Reshaping a nanobody against a bacterial 8-oxo-dGTP diphosphatase

The surface in question, on a bacterial 8-oxo-dGTP diphosphatase, is built around strands rich in aromatic and aliphatic side chains. Polar and charged loops, a short stretch of helix and the start of the chain complete it. The binder is a nanobody, whose three variable loops, CDR1 to CDR3, sit on a conserved framework. Every structure and outcome here is a computed prediction, and none comes from an experiment.

Target sequence: MIYKKIPKDFSPKFQVVSCYLEYQGTLLFLHRPEHKSQGGKWGMPAGKVEAGETTEEALVREIKEEAGVEINKNKLHYLDKIAVRHSEYDFIYHMYKIELNEIPKIKINPAEHQDYKWATPQDALSLDLVTDLDECIKMYH

Starting nanobody: QVQLQESGGGLVQAGGSLRLSCAASGSLLSTYLTGWYRQAPGKQREFVAISFLLLIRDAGSVKGRFTISRDNAKNTVYLQMNSLEPEDTAVYYCNVLEEDGEYWGQGTQVTVSA

Predicted structure:
Amino acid sequence: MIYKKIPKDFSPKFQVVSCYLEYQGTLLFLHRPEHKSQGGKWGMPAGKVEAGETTEEALVREIKEEAGVEINKNKLHYLDKIAVRHSEYDFIYHMYKIELNEIPKIKINPAEHQDYKWATPQDALSLDLVTDLDECIKMYH
Amino acid sequence: QVQLQESGGGLVQAGGSLRLSCAASGSLLSTYLTGWYRQAPGKQREFVAISFLLLIRDAGSVKGRFTISRDNAKNTVYLQMNSLEPEDTAVYYCNVLEEDGEYWGQGTQVTVSA
Repeated sequence: MIYKKIPKDFSPKFQVVSCYLEYQGTLLFLHRPEHKSQGGKWGMPAGKVEAGETTEEALVREIKEEAGVEINKNKLHYLDKIAVRHSEYDFIYHMYKIELNEIPKIKINPAEHQDYKWATPQDALSLDLVTDLDECIKMYH
Repeated sequence: QVQLQESGGGLVQAGGSLRLSCAASGSLLSTYLTGWYRQAPGKQREFVAISFLLLIRDAGSVKGRFTISRDNAKNTVYLQMNSLEPEDTAVYYCNVLEEDGEYWGQGTQVTVSA
């Protein structure tokens, strides 16, 4: 079952966070390395919440690891969450955005990604996006 | 009611590749989780790969050799399997989870010979 309202006794096995980094109407996209799952496709900052982290702390870590950008967690905007109850596992998927006042210096970790691009939501739909990212962009932009 | 039909299984030599397909009949909601699972003889069914929004995970046992994808125009989910090993021999099942329910295919056999 997929729930937009989390059931009261829902006990997720793990949590996932994702974030739209916005600058002047554009979003940051990251180019996956060819050798990884969905290699050569474009994605955005996302990852699993580690033990002892809040969802915001996980995003600060993931964005720094993937794009080399330091963000202020107090400026994160929570968009939505989806609870997933699966026969094998339960989890919560959290979606955030942050509007940046200045264009950040992107420092790609070559072990994680091969390139980056700023694109409007409309232009991004022409990229070879990772699975479901086109639907995710349409949902929130 | 959604029905899932897997195809693309078969016999392949170690080091080879296969692409499994999972065709969905009926209307899927705009947002759904999809995944691939496998069951070898005498073993429990195990997770292979899932995709939901920006979440893309594969099992450690397949470690980047398998890629989940989908073609919304064809209402089809794929599993690209590369660098196949005899240990990948199993029945492979596709799975779709949406707001109204969870659906499983009947499975397709993949056999990897040494």

Residues are numbered sequentially along each chain, with no antibody numbering scheme. Every swap is in the nanobody, and each trial is built on and compared with the baseline, the best design so far. The starting design cannot be placed reliably on the target.

Trial 1. Three swaps go into CDR2: Ser51 to Asp, Leu53 to Arg and Leu55 to Val. None of the old residues has a known partner. Computed binding goes down, and the baseline stays. The variant has no dependable binding position either, so contacts cannot explain the result.

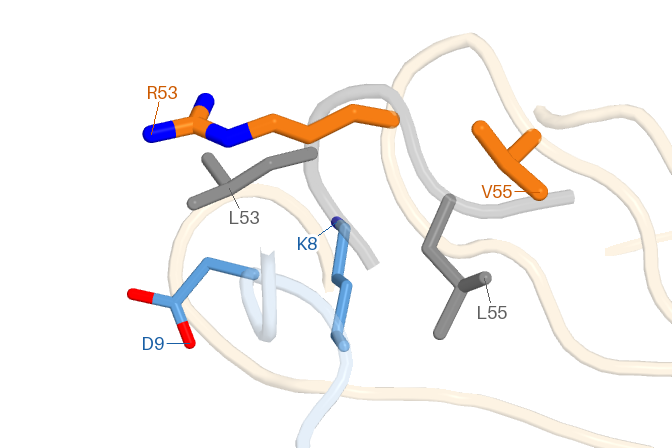
Leu53 to Arg and Leu55 to Val, overlaid near target Lys8 and Asp9, with old side chains gray, new ones orange and target residues blue. In every panel, a dashed line is a polar contact in that particular model; the text goes by what most predictions agree on, which may be fewer bonds.

Trial 2. CDR2 takes Leu53 to Lys and Asp58 to Ile, and CDR3 takes Glu98 to Leu, again with no old contacts to go on. This variant is expected to be a weaker binder and is set aside. Its placement remains uncertain. Both trials so far put a positive charge at 53, though never alone.

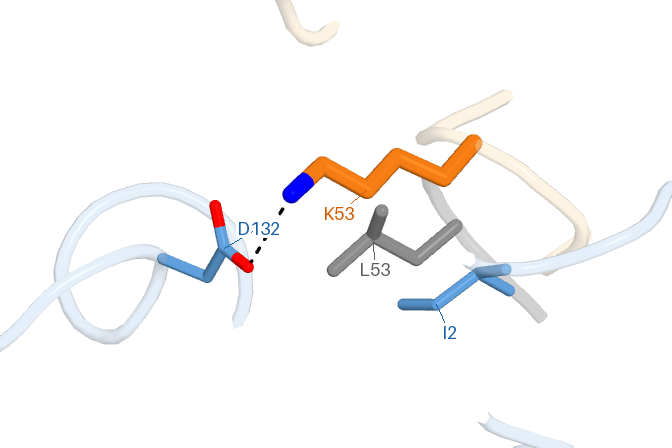
Leu53 to Lys, overlaid near target Ile2 and Asp132.

Trial 3. Each loop gets a swap: Ser30 to Arg in CDR1, Leu54 to Val in CDR2 and Asn95 to Asp in CDR3. The old residues have no established contacts. Predicted affinity falls, so the starting design remains the baseline. No trustworthy complex emerges to suggest a cause.

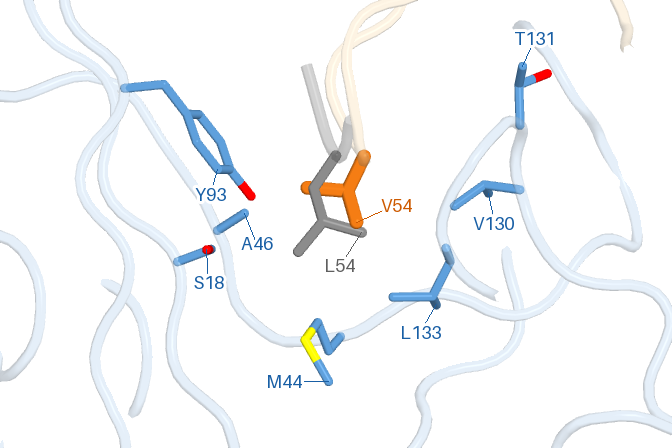
Leu54 to Val, with target Ser18, Met44, Ala46, Tyr93, Val130 and Leu133.

Trial 4. The swap is Glu98 to Asn, at a CDR3 position with no known partner. It is predicted to improve binding and joins the baseline. The nanobody now settles into a credible position, with Asn98 just grazing the target's Ile2. So light a contact explains little. Shedding the charge may help, although Leu did that too, alongside other swaps, in trial 2.

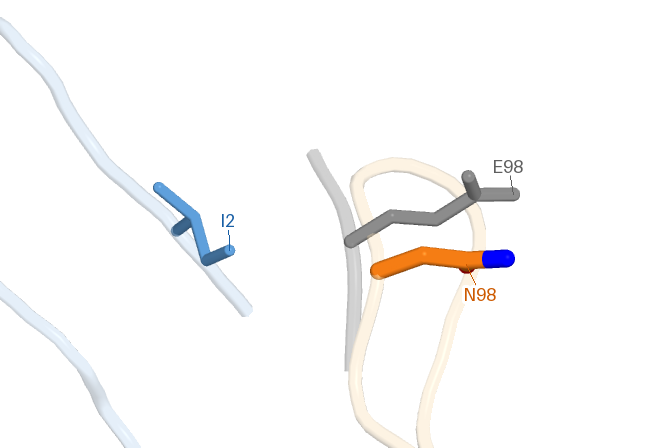
Glu98 to Asn, beside target Ile2.

Trial 5. This trial combines Leu33 to Phe in CDR1, Arg57 to Ser in CDR2 and Glu102 to Asp in CDR3. Leu33 rests against the target's Phe91, Arg57 lies near the like-charged Lys48, and Glu102 hydrogen-bonds to His86 and Ser87. Computed binding drops sharply, and the swaps are discarded. The model no longer places the nanobody reliably. Phe may fit poorly where Leu sat, or the shorter Asp may fall short of its partners.

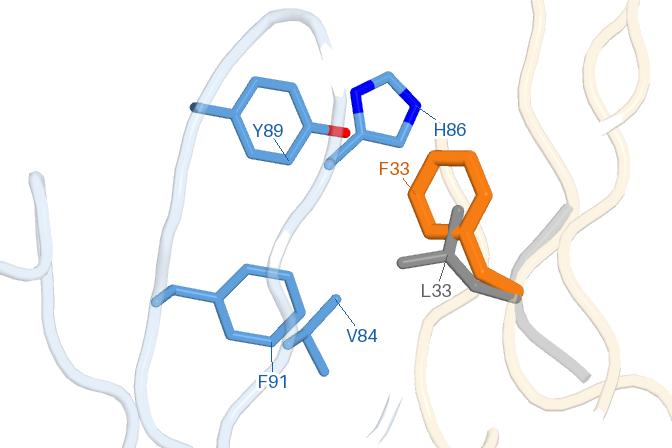
Leu33 to Phe, overlaid near target Val84, His86, Tyr89 and Phe91.

Trial 6. Ser51 to Tyr and Leu54 to Ala in CDR2 come with Glu99 to Asp in CDR3. Ser51 brushes the target's Gln38 and Glu99 brushes Met1, while Leu54 nestles among Met44, Ala46, Tyr93 and Val130, its backbone hydrogen-bonded to Tyr93. The set is expected to reduce affinity greatly and is dropped. No stable placement survives. Ala would leave much of that hydrophobic pocket empty, a plausible cause, though the bulky Tyr could contribute.

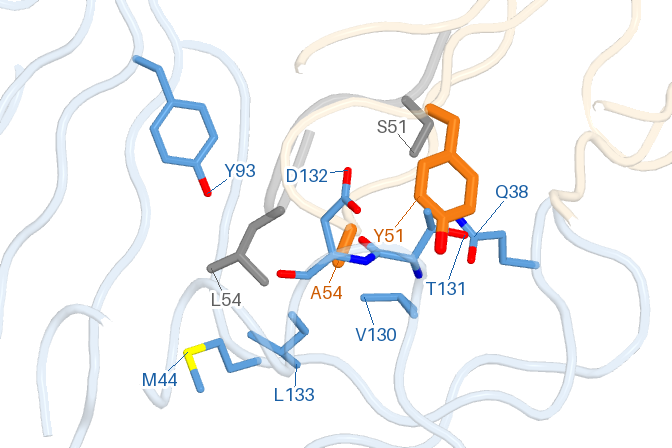
Leu54 to Ala and Ser51 to Tyr, overlaid near target Gln38, Met44, Tyr93, Val130 and Asp132.

Trial 7. Leu33 to Asn changes the CDR1 residue that leans on the target's Phe91. The variant is expected to be a far weaker binder, and Leu stays. Its position on the target becomes uncertain. Asn is close to Leu in size but polar, so this spot probably needs a nonpolar side chain. Trial 5 suggests, less cleanly, that shape matters too.

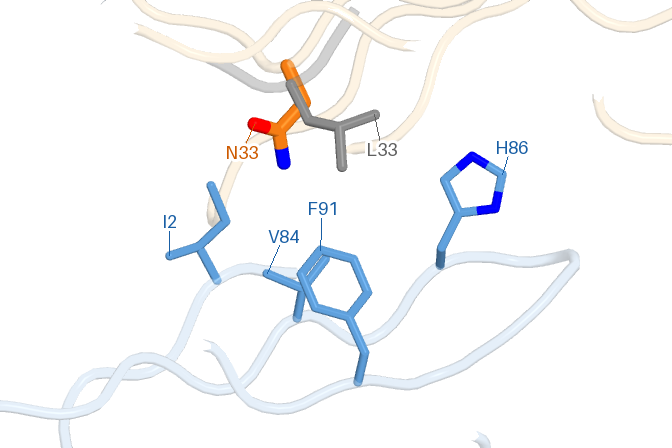
Leu33 to Asn, overlaid near target Ile2, Val84, His86 and Phe91.

Trial 8. The swaps are Leu55 to Trp, Arg57 to Val and Glu99 to Met. Leu55 lies against the target's Phe14, Val16 and Phe91, Arg57 is close to Lys48, and Glu99 skims Met1. Predicted affinity is about level, so the baseline holds. Trp55 keeps the old partners and adds Tyr93, Val57 grazes Ser37, and Met99 and the nanobody's Tyr32 both meet Ile2. The nanobody's Phe52, however, loses Ile2 and Ile82, so gains and losses may cancel.

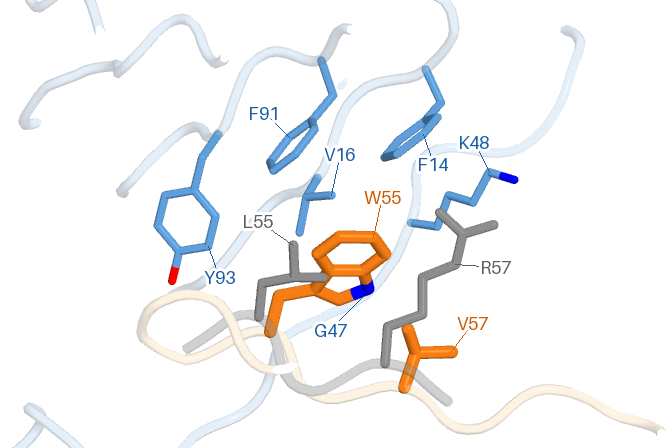
Leu55 to Trp and Arg57 to Val, with target Phe14, Val16, Lys48, Phe91 and Tyr93.

Trial 9. CDR2 receives Ser51 to Ile, Phe52 to Tyr and Leu54 to Ile. Ser51 lightly touches the target's Gln38, Phe52 sits among Ile2, Ile82, Val84, Phe91 and Tyr93, and Leu54 occupies the pocket by Met44. Together the swaps are predicted to impair binding severely, and none is kept. The complex loses its definition. Tyr may push a hydroxyl into greasy surroundings, and Ile, which branches nearer the backbone, may not fit like Leu.

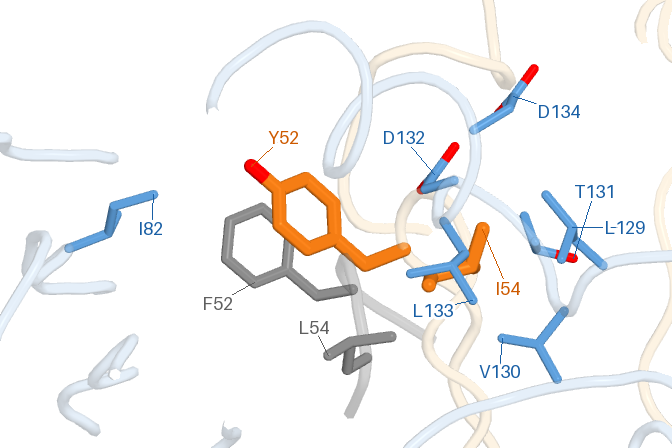
Phe52 to Tyr and Leu54 to Ile, overlaid near target Ile82, Val130, Asp132 and Leu133.

Trial 10. Phe52 to Leu and Ile56 to Gln in CDR2 accompany Leu97 to Phe in CDR3. Phe52 fills its hydrophobic site, Ile56 contacts the target's Arg32, Ser37, Gln38 and Val130, and Leu97 lies on Met1 and Ile2. Predicted affinity falls steeply, leaving the baseline as it is. There is no reliable structure to inspect. Losing the ring at 52, adding polarity at 56 or adding bulk at 97 could each be responsible.

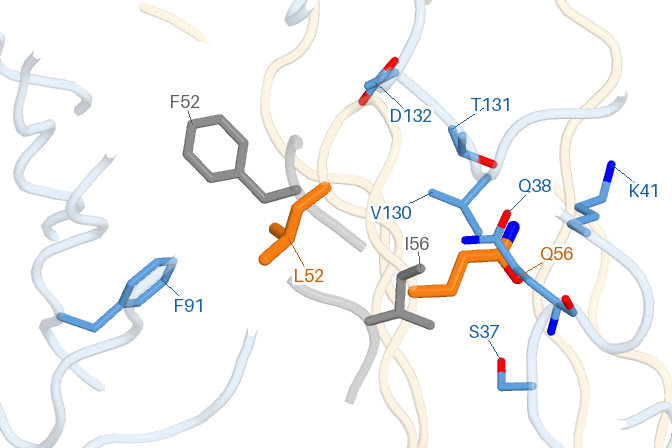
Phe52 to Leu and Ile56 to Gln, overlaid near target Ser37, Gln38, Phe91 and Val130.

Trial 11. Thr31 to Gly removes a CDR1 side chain that makes no consistent contact with the target. Computed binding goes up by a wide margin, and this becomes the baseline. The backbone of Gly31 hydrogen-bonds to the target's Asp132, as does the nanobody's framework residue Asn72. The branched Thr may have kept the loop from settling against this acidic residue.

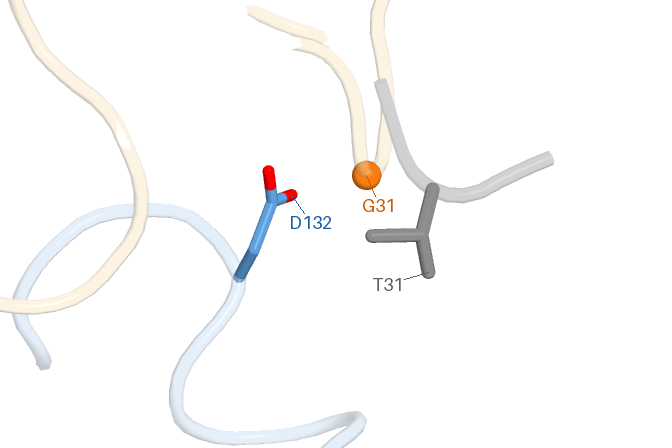
Thr31 to Gly, beside target Asp132.

Trial 12. Ile56 to Lys is tried with two CDR3 swaps, Asp100 to Asn and Glu102 to Asp. Ile56 sits by the target's Arg32, Ser37, Gln38 and Val130, Asp100 grazes Met1, and Glu102 hydrogen-bonds to His86 and Ser87. A much weaker binder is expected, and the swaps are dropped. The placement becomes unreliable. Lys would bring positive charge near Arg32, and Asp102 appears in a second large predicted loss, but neither is tested alone.

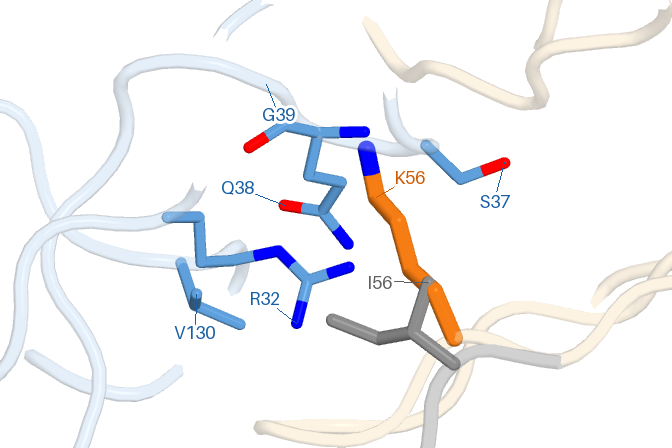
Ile56 to Lys, overlaid near target Arg32, Ser37, Gln38 and Val130.

Trial 13. The swaps are Tyr32 to Ser in CDR1, Leu53 to Ile in CDR2 and Leu97 to Val in CDR3. Tyr32 skims the target's Ile2 and Asp132, Leu53 touches Tyr93, Asp132 and Cys136, and Leu97 covers Met1, Ile2, Val84 and His86. The combination is expected to enhance affinity greatly, and all three carry forward. Ser32 keeps the same faint contacts, Ile53 trades Asp132 for Leu133, and Val97 retains only Met1 and His86. The nanobody's Leu33 gains Val84 and Tyr89 and its Leu54 gains Leu133, while Asn72 loses its bond to Asp132. Trimming bulk may let the neighbors seat more closely, though no one swap can be credited.

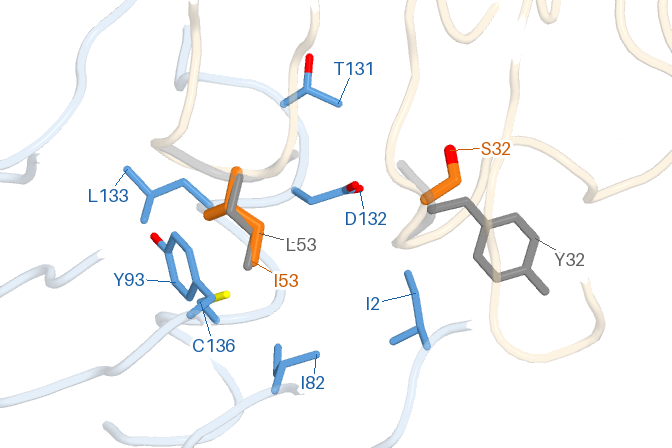
Leu53 to Ile and Tyr32 to Ser, with target Ile2, Tyr93, Asp132, Leu133 and Cys136.

Trial 14. CDR2 takes Ser51 to Gln, Leu55 to Phe and Arg57 to Glu. Ser51 hydrogen-bonds to the target's Gln38, Leu55 lies on Phe14, Val16 and Phe91, and Arg57 presses against Lys48. Predicted affinity rises, and the trio enters the baseline. Gln51 rests on Gln38 and bonds to the backbone of Thr131, Phe55 adds Lys48 and Tyr93, and Glu57 only grazes Lys48. Elsewhere in the nanobody, Leu33 gains His86, Ile50 gains Tyr89 and Asp58 bonds to Ser37, while Ile53 loses Leu133. Fuller packing, the new bonds and relief of charge repulsion may all contribute, though trial 8 also put a ring at 55 and removed Arg57 with no net predicted gain.

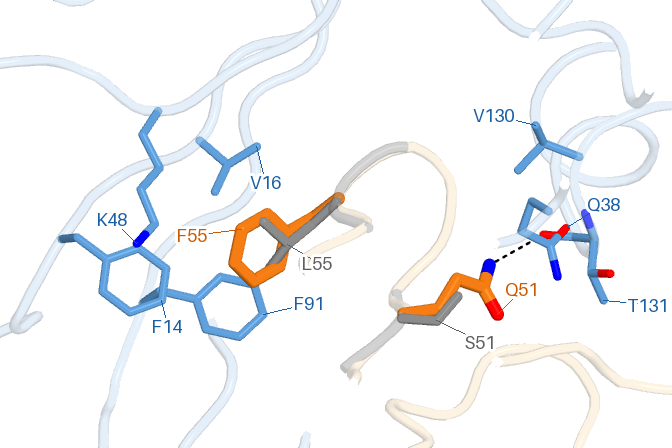
Leu55 to Phe and Ser51 to Gln, with target Phe14, Val16, Gln38, Lys48, Phe91 and Thr131.

Trial 15. Asn98 to Gln lengthens a CDR3 residue whose backbone hydrogen-bonds to the backbone of the target's Ile2. Computed binding is essentially unchanged, so Asn stays. Gln98 makes the same bond, while the nanobody's Leu33 slips off His86. A link between backbones is probably indifferent to so modest a side-chain change.

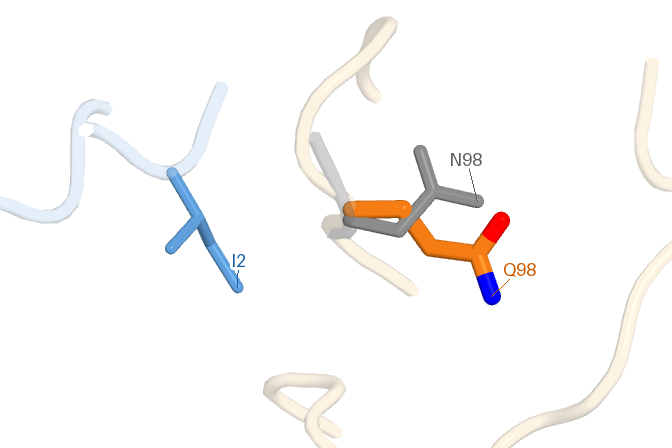
Asn98 to Gln, beside target Ile2.

Trial 16. Gly31 to Pro stiffens CDR1 where its backbone bonds to the target's Asp132. Predicted affinity holds about steady, and Gly is retained. Pro31 lies against Asp132, and the nanobody's Ser30 and the backbone of Ser32 take over the hydrogen bonding. Its Tyr37 gains contact with Tyr89 as Ile50 loses it, and Glu99 leaves Ile2. Since rigid Pro does about as well as Gly, the gain in trial 11 probably owes more to removing Thr than to flexibility.

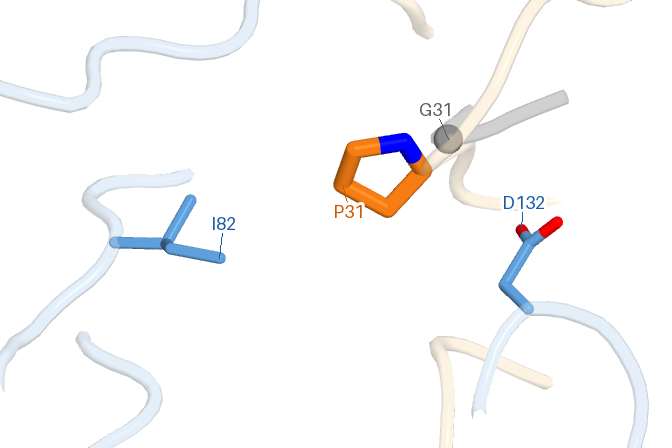
Gly31 to Pro, with target Ile82 and Asp132.

Trial 17. Ser30 to Ala in CDR1 comes with Ile53 to Leu and Ile56 to Arg in CDR2. Ser30 brushes the target's Asp132 and Glu135, Ile53 touches Tyr93, Asp132 and Cys136, and Ile56 contacts Arg32, Ser37, Gln38 and Val130. These swaps are predicted to impair binding and are not kept. Ala30 grazes only Asp132, Leu53 loses Asp132, and Arg56 holds only Val130. The nanobody's Leu54 also stops packing against Tyr93 and Val130, so a long, charged residue at 56 may unseat its neighbor.

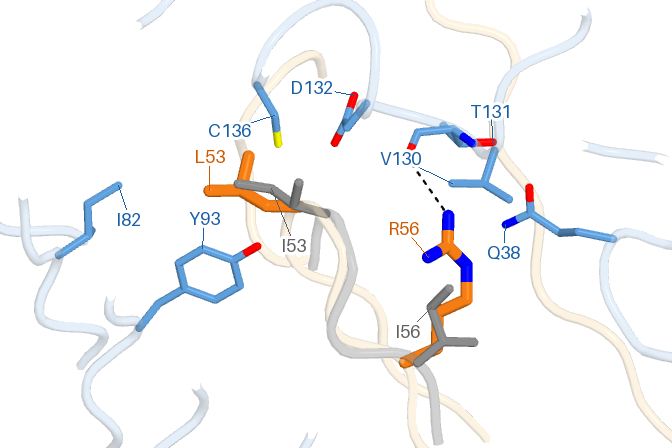
Ile53 to Leu and Ile56 to Arg, with target Gln38, Tyr93, Val130, Asp132 and Cys136.

Trial 18. The swaps are Leu54 to Met, Glu57 to Gln and Asp100 to Glu. Leu54 sits among the target's Gly43, Met44, Ala46, Tyr93, Val130 and Leu133, while Glu57 skims Lys48 and Asp100 skims Met1. Computed binding barely moves, and the baseline stands. Met54 reproduces the contacts of Leu, Gln57 still skims Lys48, Glu100 finds no lasting partner, and the nanobody's Ile53 regains Leu133. The pocket seems to accept a flexible hydrophobic chain, and a negative charge at 57 looks dispensable.

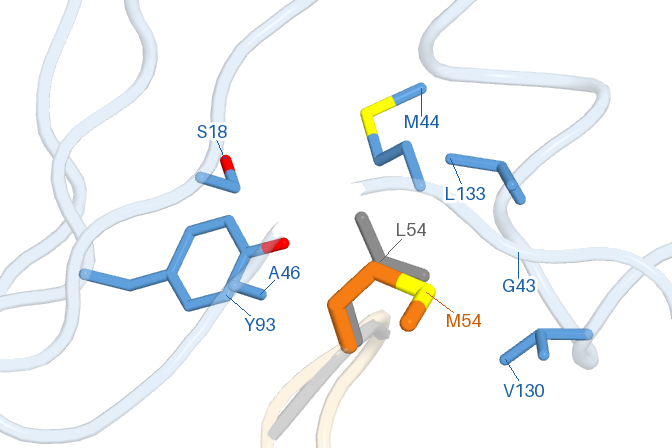
Leu54 to Met, with target Gly43, Met44, Ala46, Tyr93, Val130 and Leu133.

The best design overall comes from trial 14. It carries Thr31 to Gly, Tyr32 to Ser, Ser51 to Gln, Leu53 to Ile, Leu55 to Phe, Arg57 to Glu, Leu97 to Val and Glu98 to Asn. It is expected to be a far stronger binder than the start, and its interface is modelled with confidence.

Final nanobody: QVQLQESGGGLVQAGGSLRLSCAASGSLLSGSLTGWYRQAPGKQREFVAIQFILFIEDAGSVKGRFTISRDNAKNTVYLQMNSLEPEDTAVYYCNVVNEDGEYWGQGTQVTVSA

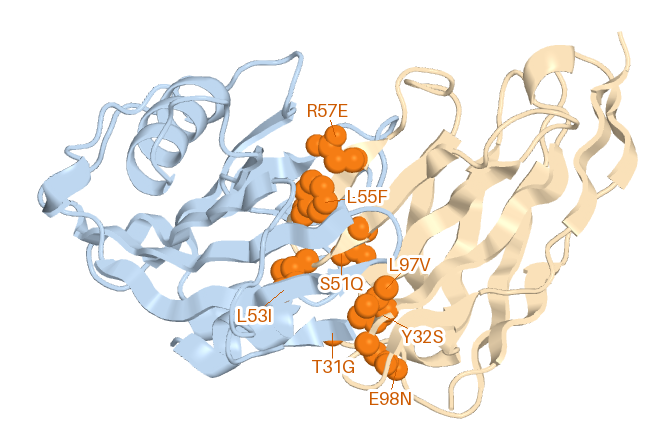
The whole final complex, with the target pale blue, the nanobody pale orange and the side chains that differ from the start as orange spheres.

What does this target want from a binder? The predictions favor a hydrophobic CDR2 core around the target's Phe91 and Tyr93. That means Phe at nanobody position 52, Ile at 53, Leu or Met in the pocket at 54, an aromatic ring at 55 and Ile at 56. In CDR1 they favor Leu33, which ends up against the target's Val84, His86 and Tyr89, and Gly or Pro at 31 beside Asp132. Smaller residues at 32 and 97 belong to a favored combination.

Polar contacts ring this core. The nanobody's Gln51 bonds to the backbone of the target's Thr131, and Asn or Gln at 98 pairs its backbone with Ile2. Glu102 reaches His86 and Ser87, and Glu99 forms a salt bridge with Lys4. The framework adds salt bridges from Arg45 to the target's Glu88 and from Arg70 to Asp132, though those positions are never varied.

The clearest things to avoid are polar Asn at 33 and Thr at 31, each tested by a single swap. On the weaker evidence of combined swaps, the predictions also disfavor replacing Phe52, putting Ala, Val or Ile at 54, shortening Glu102, and placing positive charge at 53 or a polar or charged side chain at 56.